# Substitutions in a nanobody against a Massilia tetratricopeptide repeat protein

The surface this nanobody covers, on a tetratricopeptide repeat protein from Massilia, is mostly helical, with nonpolar side chains lying among charged ones. All structures and outcomes here come from computational prediction and assessment of the interface, not from measurement.

Target sequence: MALILDRQLDEAIFLECDAGATESDAGNFELAEKHYLKSWDMFPEPKFGWNSSQVRLYAISDFYLGWKKLEKALEWAMLVFKTELLEGDGTPQLKVGIIQFEMGNLDAAYAGFRDAFTISGKRTFQGFDKKYLNFYLAKAKEVK

Starting nanobody: EVQLVESGGGLVQAGGSLRLSCVASGITDGLKLMAWYRQPPGNERDWVATILEDITLYADSVKGRFTVSRDNAKNTLYLQMNSLEPEDTATYYCWDTSRNIWGQGTLVTVSS

Predicted complex (target, then binder):
């Protein structure tokens, strides 16, 4: 069961994260990074146990992915697995798969996409570039 | 400053086991995102396993046979390889993914 973060602290964390997004949109990636990392640092222990921990980790991973810092994007996406995962939600596996795909690690990408598909089907891929689902489906047919 | 040194490779019969080690030196803030890759002779490097803290991911070809682990006190990454097959013959590399640093590799040869 996720813990409920203090509302005022949760809002402060969100605003720090939003400042990161604002700087990222302006192309100020190093400053954006400082805001995103501060937003994570503001979480009290246990950092991964709060109701908003997962969404902040996704935001940080997405920031690095947009900046094309693929290794860091992967690191932060993997940290999501330390949070309380929703049953039947393959999004954590999909996010790892996407980053692995962009890194050129196609075997690792396939494994992530297959896990995501097994957990929550093709609806998990909704809202992402169609190339990821297409890649998965094509490779899945080859494996028999 | 940071260096990775793999060891534990060698010649082994099919069905056998080996344990590879990757010792990181020059690290002041511990191991972060780490991976094992392997390069079969004459081929591209293939992903084997990735580890962050206690979170592990494995390539399908090694799942159930290989186990990645780490000893943070020794800054050492391990790859336990069981039920080895000739297809596992490769030079195995550890990769500090967070720092983008590769080790020199250790050769594993699996004979039939």
């Amino acid at each position: 069961m996720a813990l409920i973060l203090d509302r005022q602290l949760d809002e402060a964390i969100f605003l720090e994260c939003d400042a990161g997004a604002t700087e990222s949109d302006a192309g100020n990636f190093e400053l954006a990074e400082k805001h995103y990392l501060k937003s994570w640092d503001m979480f009290p222990e246990p950092k991964f146990g709060w109701n908003s921990s997962q969404v902040r980790l996704y935001a940080i991973s997405d920031f690095y992915l947009g900046w094309k810092k693929l290794e860091k994007a992967l690191e932060w996406a993997m940290l999501v697995f330390k949070t309380e995962l929703l049953e039947g939600d393959g999004t954590p596996q999909l996010k790892v798969g996407i980053i692995q795909f962009e890194m050129g690690n196609l075997d690792a990408a396939y494994a992530g996409f297959r896990d995501a598909f097994t957990i929550s089907g093709k609806r998990t891929f909704q809202g992402f570039d169609k190339k990821y689902l297409n890649f998965y489906l094509a490779k899945a047919k080859e494996v028999k | 400053e940071v260096q990775l040194v793999e060891s534990g490779g060698g010649l082994v019969q099919a069905g056998g086991s080996l344990r590879l080690s990757c010792v990181a030196s020059g690290i002041t803030d511990g191991l972060k995102l780490m991976a094992w890759y392997r390069q079969p002779p004459g081929n591209e490097r293939d992903w084997v396993a990735t580890i962050l803290e206690d979170i592990t991911l494995y390539a399908d070809s090694v799942k159930g046979r290989f186990t990645v682990s780490r000893d943070n006190a020794k800054n050492t990454l391990y790859l336990q390889m069981n039920s080895l097959e000739p297809e596992d013959t490769a030079t195995y590399y550890c990769w500090d993914t967070s720092r983008n640093i590769w080790g020199q590799g250790t050769l594993v040869t699996v004979s039939s």

Numbering runs sequentially along each chain, rather than following an antibody scheme. At the start, the binder's CDR2 lies over target Met78 and its neighbours, with CDR1 and CDR3 near target Glu75. Framework Trp47 rests against target Asp107, Ala108 and Ala111, and framework Asp60 forms a salt bridge with target Arg114.

Each round makes substitutions in the incumbent, the best design so far, and is judged against it.

## Round 1: Leu52Ile

Leu52Ile, in CDR2, gives a far lower predicted affinity. The leucine lies against target Glu75, Met78 and Leu79, whereas the variant cannot be placed reliably. Isoleucine has the same volume but branches nearer the backbone, so shape probably matters here.

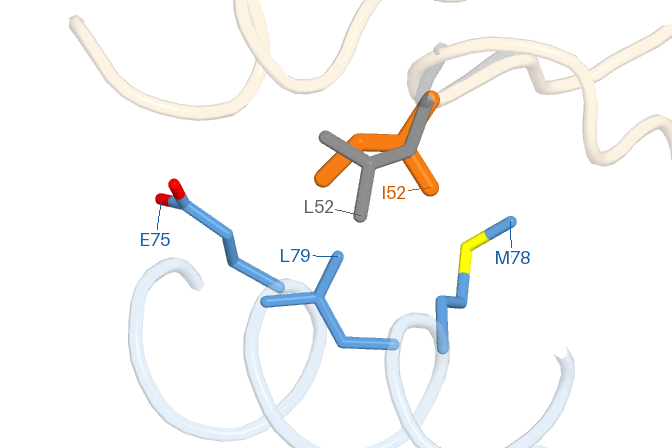
Leu52Ile beside target Glu75, Met78 and Leu79, with the old side chain gray, the new one orange and target residues blue. The close-ups each come from a single predicted structure, whose polar contacts are dashed; the description keeps to bonds found in a majority of the models.

## Round 2: Ile55Leu/Leu57Val

With Ile55Leu/Leu57Val in CDR2, predicted binding is greatly reduced. Both original residues touch target Met78, and Ile55 also reaches target Phe81 and Lys82. Although both replacements are hydrophobic, no dependable complex emerges, and their effects cannot be separated.

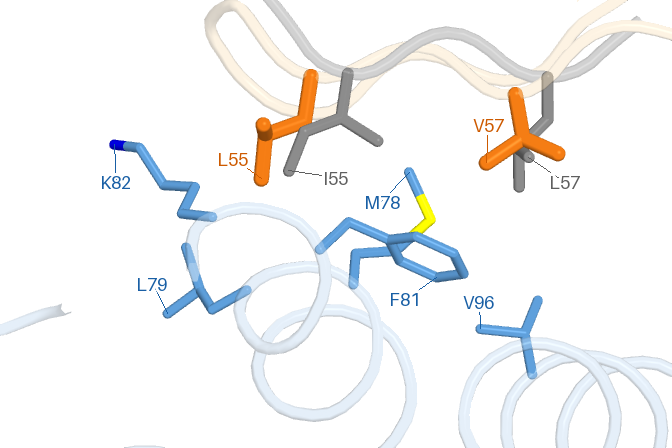
Ile55Leu/Leu57Val near target Met78, Phe81, Lys82 and Val96.

## Round 3: Ile55Tyr

Predicted affinity is much lower with Ile55Tyr, and the binding mode becomes uncertain. The space isoleucine occupies by target Met78, Phe81 and Lys82 may be unsuited to a large ring.

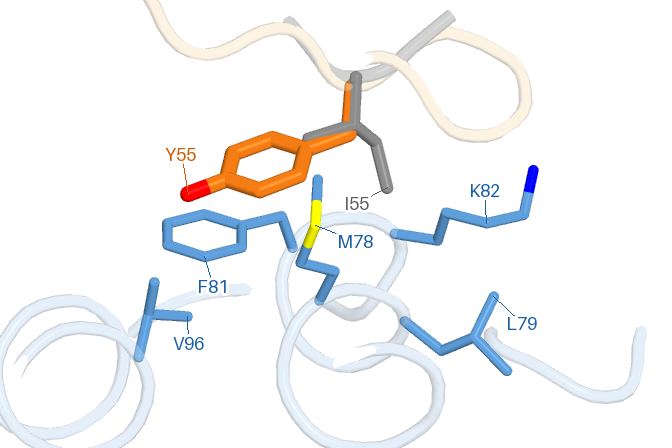
Ile55Tyr, laid onto the earlier design's pose, near target Met78, Phe81 and Lys82.

## Round 4: Thr50His/Thr97Tyr

Thr50His/Thr97Tyr sharply reduces predicted binding. Thr50 in CDR2 contacts target Met78, while Thr97 in CDR3 only grazes target Glu71. Either new ring could crowd the interface, but with no trustworthy placement the cause stays open.

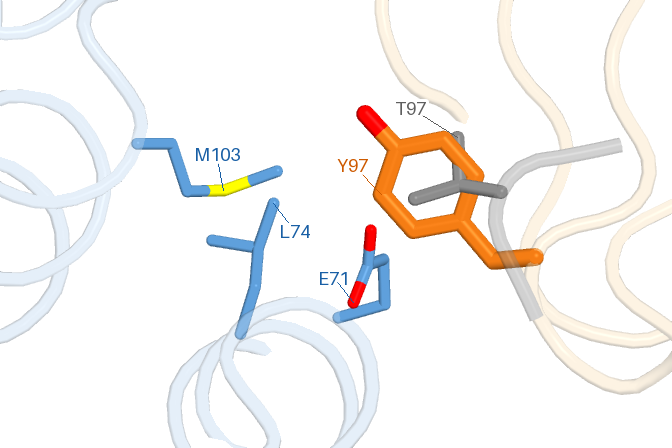
Thr97Tyr near target Glu71, Leu74 and Met103.

## Round 5: Leu33Tyr

For Leu33Tyr, in CDR1, predicted affinity is far lower. Leucine nestles against target Leu74, Glu75 and Met78. The tyrosine variant finds no convincing position, perhaps because its long, rigid side chain cannot match that fit.

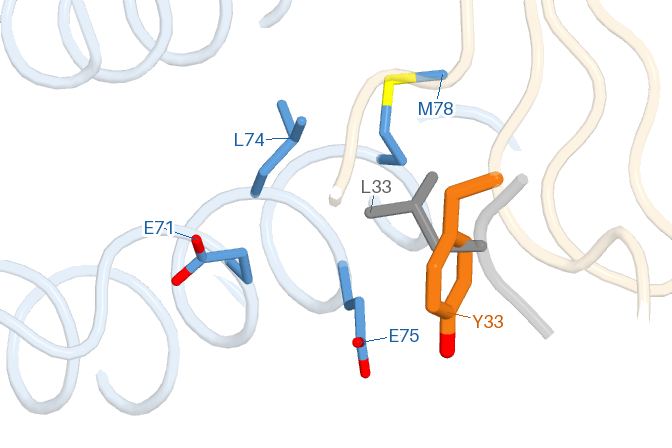
Leu33Tyr beside target Glu71, Leu74, Glu75 and Met78.

## Round 6: Glu53Gln/Ile55Met

Predicted binding is heavily reduced by Glu53Gln/Ile55Met, both in CDR2. Glutamine lacks the charge behind Glu53's salt bridge to target Lys82, and methionine puts a flexible chain where isoleucine meets target Met78 and Phe81. Either could explain why the complex is no longer well defined.

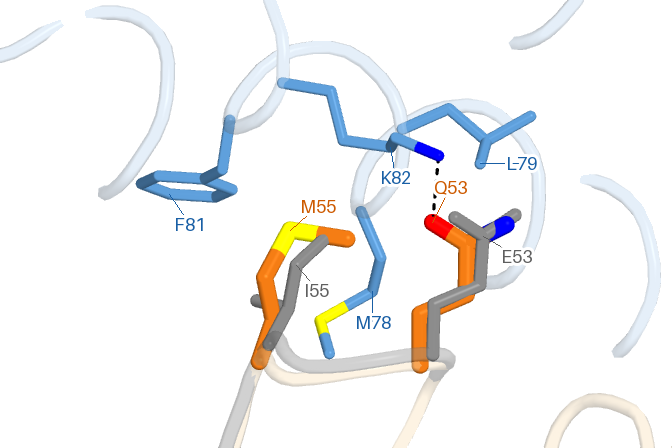
Glu53Gln/Ile55Met near target Met78, Phe81 and Lys82.

## Round 7: Trp95Tyr

Trp95Tyr, in CDR3, leaves predicted binding essentially unchanged. Tryptophan only brushes target Met103, and tyrosine makes no lasting contact, so little seems to be at stake. The starting design remains the incumbent.

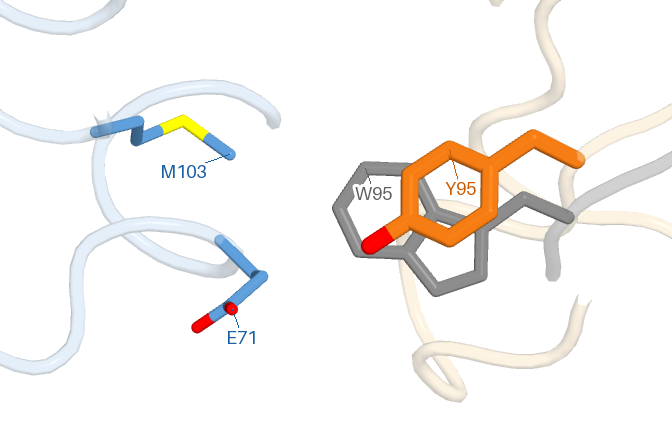
Trp95Tyr near target Glu71 and Met103.

## Round 8: Leu52Phe/Thr56Ile

With Leu52Phe/Thr56Ile in CDR2, predicted affinity is much higher, and both substitutions enter the incumbent. Phe52 keeps leucine's partners, target Glu75, Met78 and Leu79, while position 56 has no persistent target contact before or after. Nearby, binder Asp54 gains a salt bridge to target Lys82, and binder Leu33 trades target Met78 for Glu71.

A flat ring may cover this helix better than either leucine or isoleucine. However, Ile56 could influence the loop's shape, so the credit belongs to the pair.

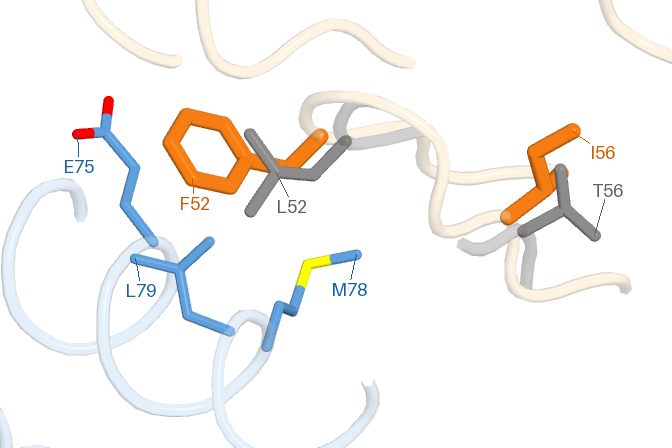
Leu52Phe/Thr56Ile with target Glu75, Met78 and Leu79.

## Round 9: Leu33Met

Leu33Met makes predicted affinity far lower. Methionine retains target Leu74 and Glu75 but loses Glu71. Binder Ile55 also loses touch with target Phe81, and binder Ser98 loses its hydrogen bond to target Glu75. Given the tyrosine result too, leucine's compact, branched shape seems to help seat the surrounding loops.

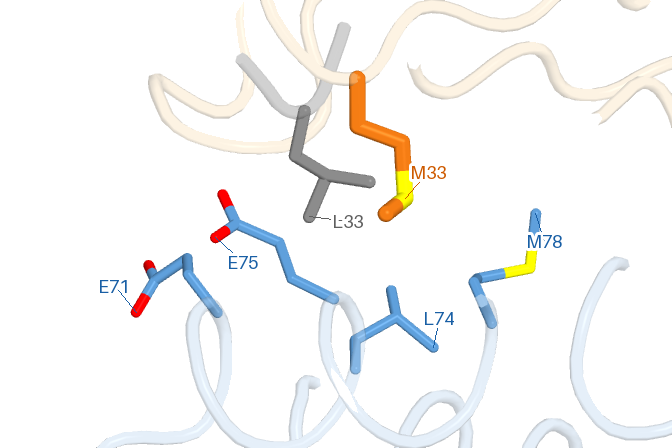
Leu33Met beside target Glu71, Leu74, Glu75 and Met78.

## Round 10: Leu33Phe/Phe52Ser

Predicted binding is strongly reduced with Leu33Phe/Phe52Ser, and the model cannot settle on a complex. Serine removes the ring covering target Met78 and Leu79, while phenylalanine adds bulk by target Leu74, where tyrosine fared poorly. Both are plausible causes.

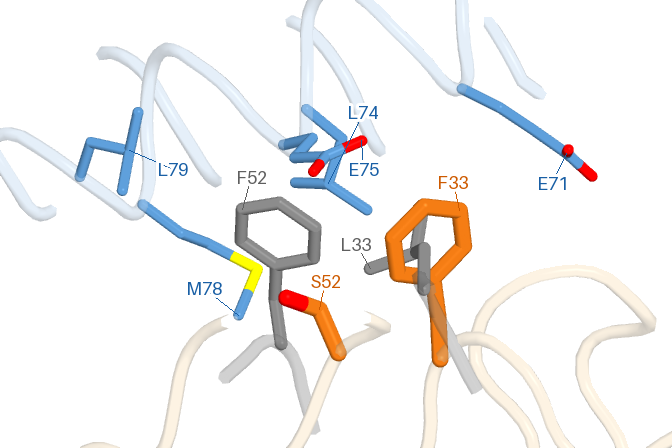
Leu33Phe/Phe52Ser near target Leu74, Glu75, Met78 and Leu79.

## Round 11: Thr97Lys

Thr97Lys lowers predicted affinity. Threonine lightly touches target Glu71 and Met103, whereas lysine hydrogen-bonds to target Gln100, and binder Asp60 gains packing against target Arg114. The added contacts do not explain the loss, though confining a charge near a nonpolar surface may be costly.

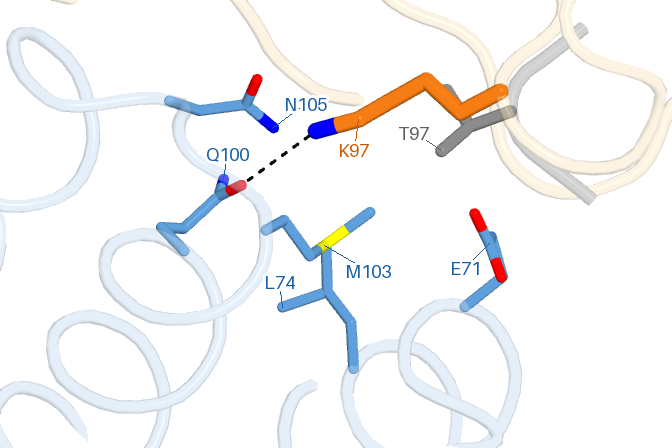
Thr97Lys near target Glu71, Gln100 and Met103.

## Round 12: Leu57Met

Predicted binding stays about the same with Leu57Met. Methionine keeps leucine's contacts with target Met78 and Val96 and adds Phe81. Either hydrophobic chain appears adequate, and the incumbent retains leucine.

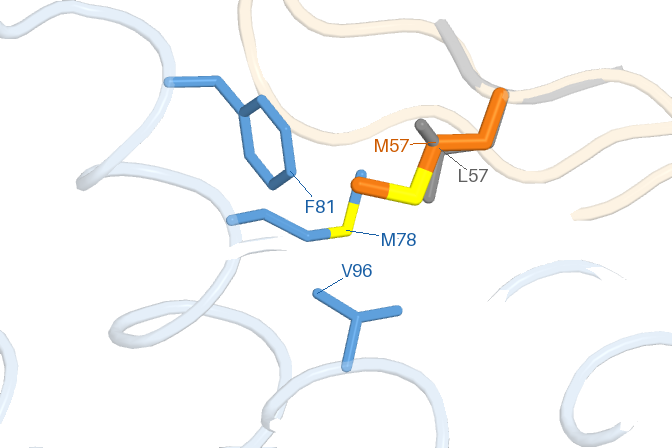
Leu57Met beside target Met78, Phe81 and Val96.

## Round 13: Thr97Met

Thr97Met improves predicted binding and is carried forward. Threonine's glancing contact becomes real packing against target Met103, and binder Thr50 gains a hydrogen bond to target Gln100. Methionine offers reach without lysine's charge or tyrosine's rigid bulk, which probably suits this nonpolar partner.

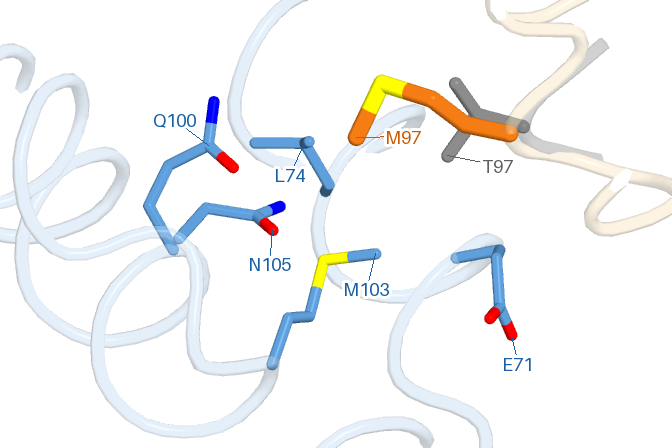
Thr97Met near target Glu71, Gln100 and Met103.

## Round 14: Ile55Val

Predicted affinity is higher with Ile55Val, which joins the incumbent. Isoleucine by now contacts target Met78, Leu79 and Lys82, and valine exchanges Leu79 for Phe81. In the framework, Asp60 gains packing against target Arg114, and Lys63 forms a salt bridge with target Asp115.

Valine keeps isoleucine's branching at the beta carbon, which leucine, methionine and tyrosine lack. Being slightly smaller, it may let the whole nanobody seat better.

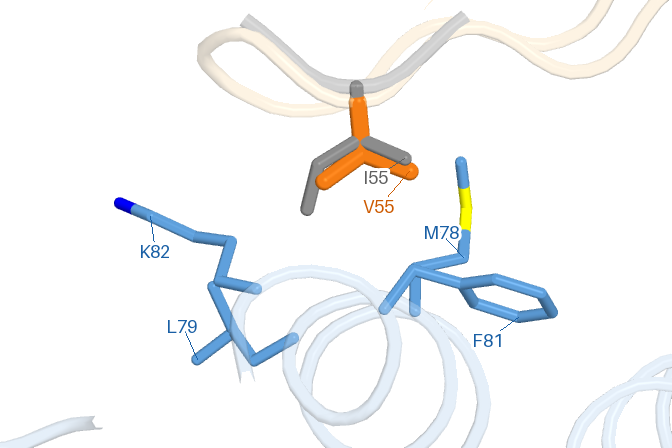
Ile55Val beside target Met78, Leu79, Phe81 and Lys82.

## Round 15: Thr50Phe/Ser98Tyr

Thr50Phe/Ser98Tyr, in CDR2 and CDR3, greatly reduces predicted binding. Phe50 touches target Met78, Gln100 and Ala108 but gives up threonine's hydrogen bond to Gln100. Tyr98 leans on target Glu71 instead of hydrogen-bonding to Glu75.

Binder Asp54 gains packing against target Lys82, but the framework loses round 14's gains and Trp47's contact with target Asp107. The added bulk may shift the nanobody, though neither ring can be blamed alone.

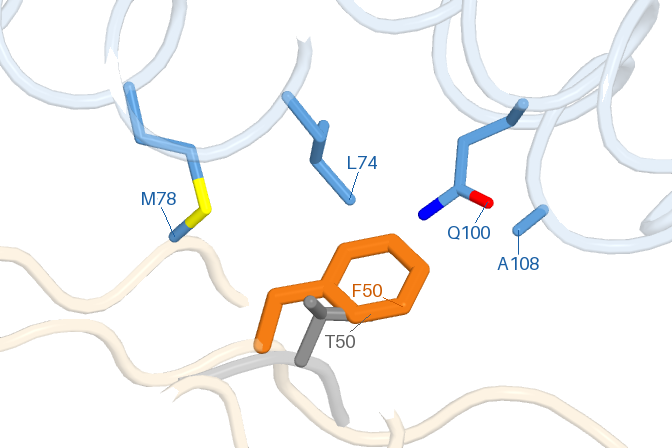
Thr50Phe near target Leu74, Met78, Gln100 and Ala108.

## Round 16: Val55Gln

With Val55Gln, predicted affinity is far lower. Valine sits against target Met78, Phe81 and Lys82, while the glutamine variant has no reliable placement. A longer, polar chain without beta branching presumably fits this greasy spot poorly.

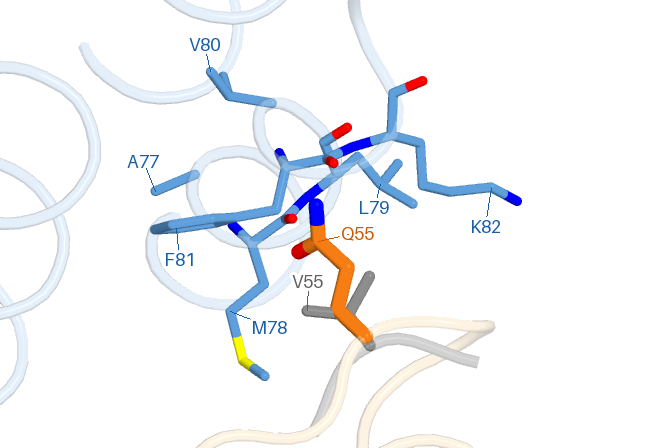
Val55Gln, laid onto the earlier design's pose, near target Met78, Phe81 and Lys82.

## The resulting design: Leu52Phe/Ile55Val/Thr56Ile/Thr97Met

The incumbent from round 14 is the best overall, with a confidently modelled interface and much higher predicted affinity than the start.

Final nanobody: EVQLVESGGGLVQAGGSLRLSCVASGITDGLKLMAWYRQPPGNERDWVATIFEDVILYADSVKGRFTVSRDNAKNTLYLQMNSLEPEDTATYYCWDMSRNIWGQGTLVTVSS

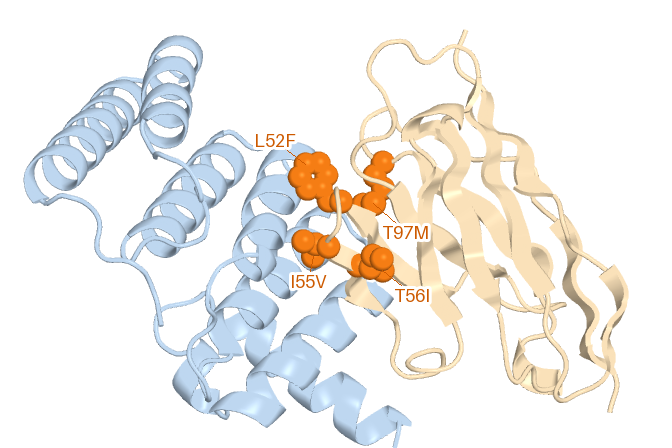
The whole final complex, with the target pale blue, the binder pale orange and side chains that differ from the start as orange spheres.

## What this target wants from a binder

The predictions favor closely fitted hydrophobic side chains on the helix bearing target Met78. On the binder, that means leucine at 33, a small beta-branched residue at 55 (valine does best), and phenylalanine at 52, whose benefit is seen only together with Ile56. Position 57 accepts leucine or methionine, and position 97 favors methionine against target Met103.

Polar contacts surround this core in the best model. Binder Glu53 and Asp54 pair with target Lys82, while binder Thr50 and Ser98 hydrogen-bond to target Gln100 and Glu75, respectively. The framework adds Trp47's packing and salt bridges from Asp60 and Lys63 to target Arg114 and Asp115. None of these binder residues is tested alone.

The predictions argue against tyrosine or methionine at binder position 33, isoleucine at 52, large or polar residues at 55, and lysine at 97. Rings at 50 and 98 are also suspect, though tried only in pairs. On this surface, shape appears to count for more than simply adding hydrophobic bulk or contacts.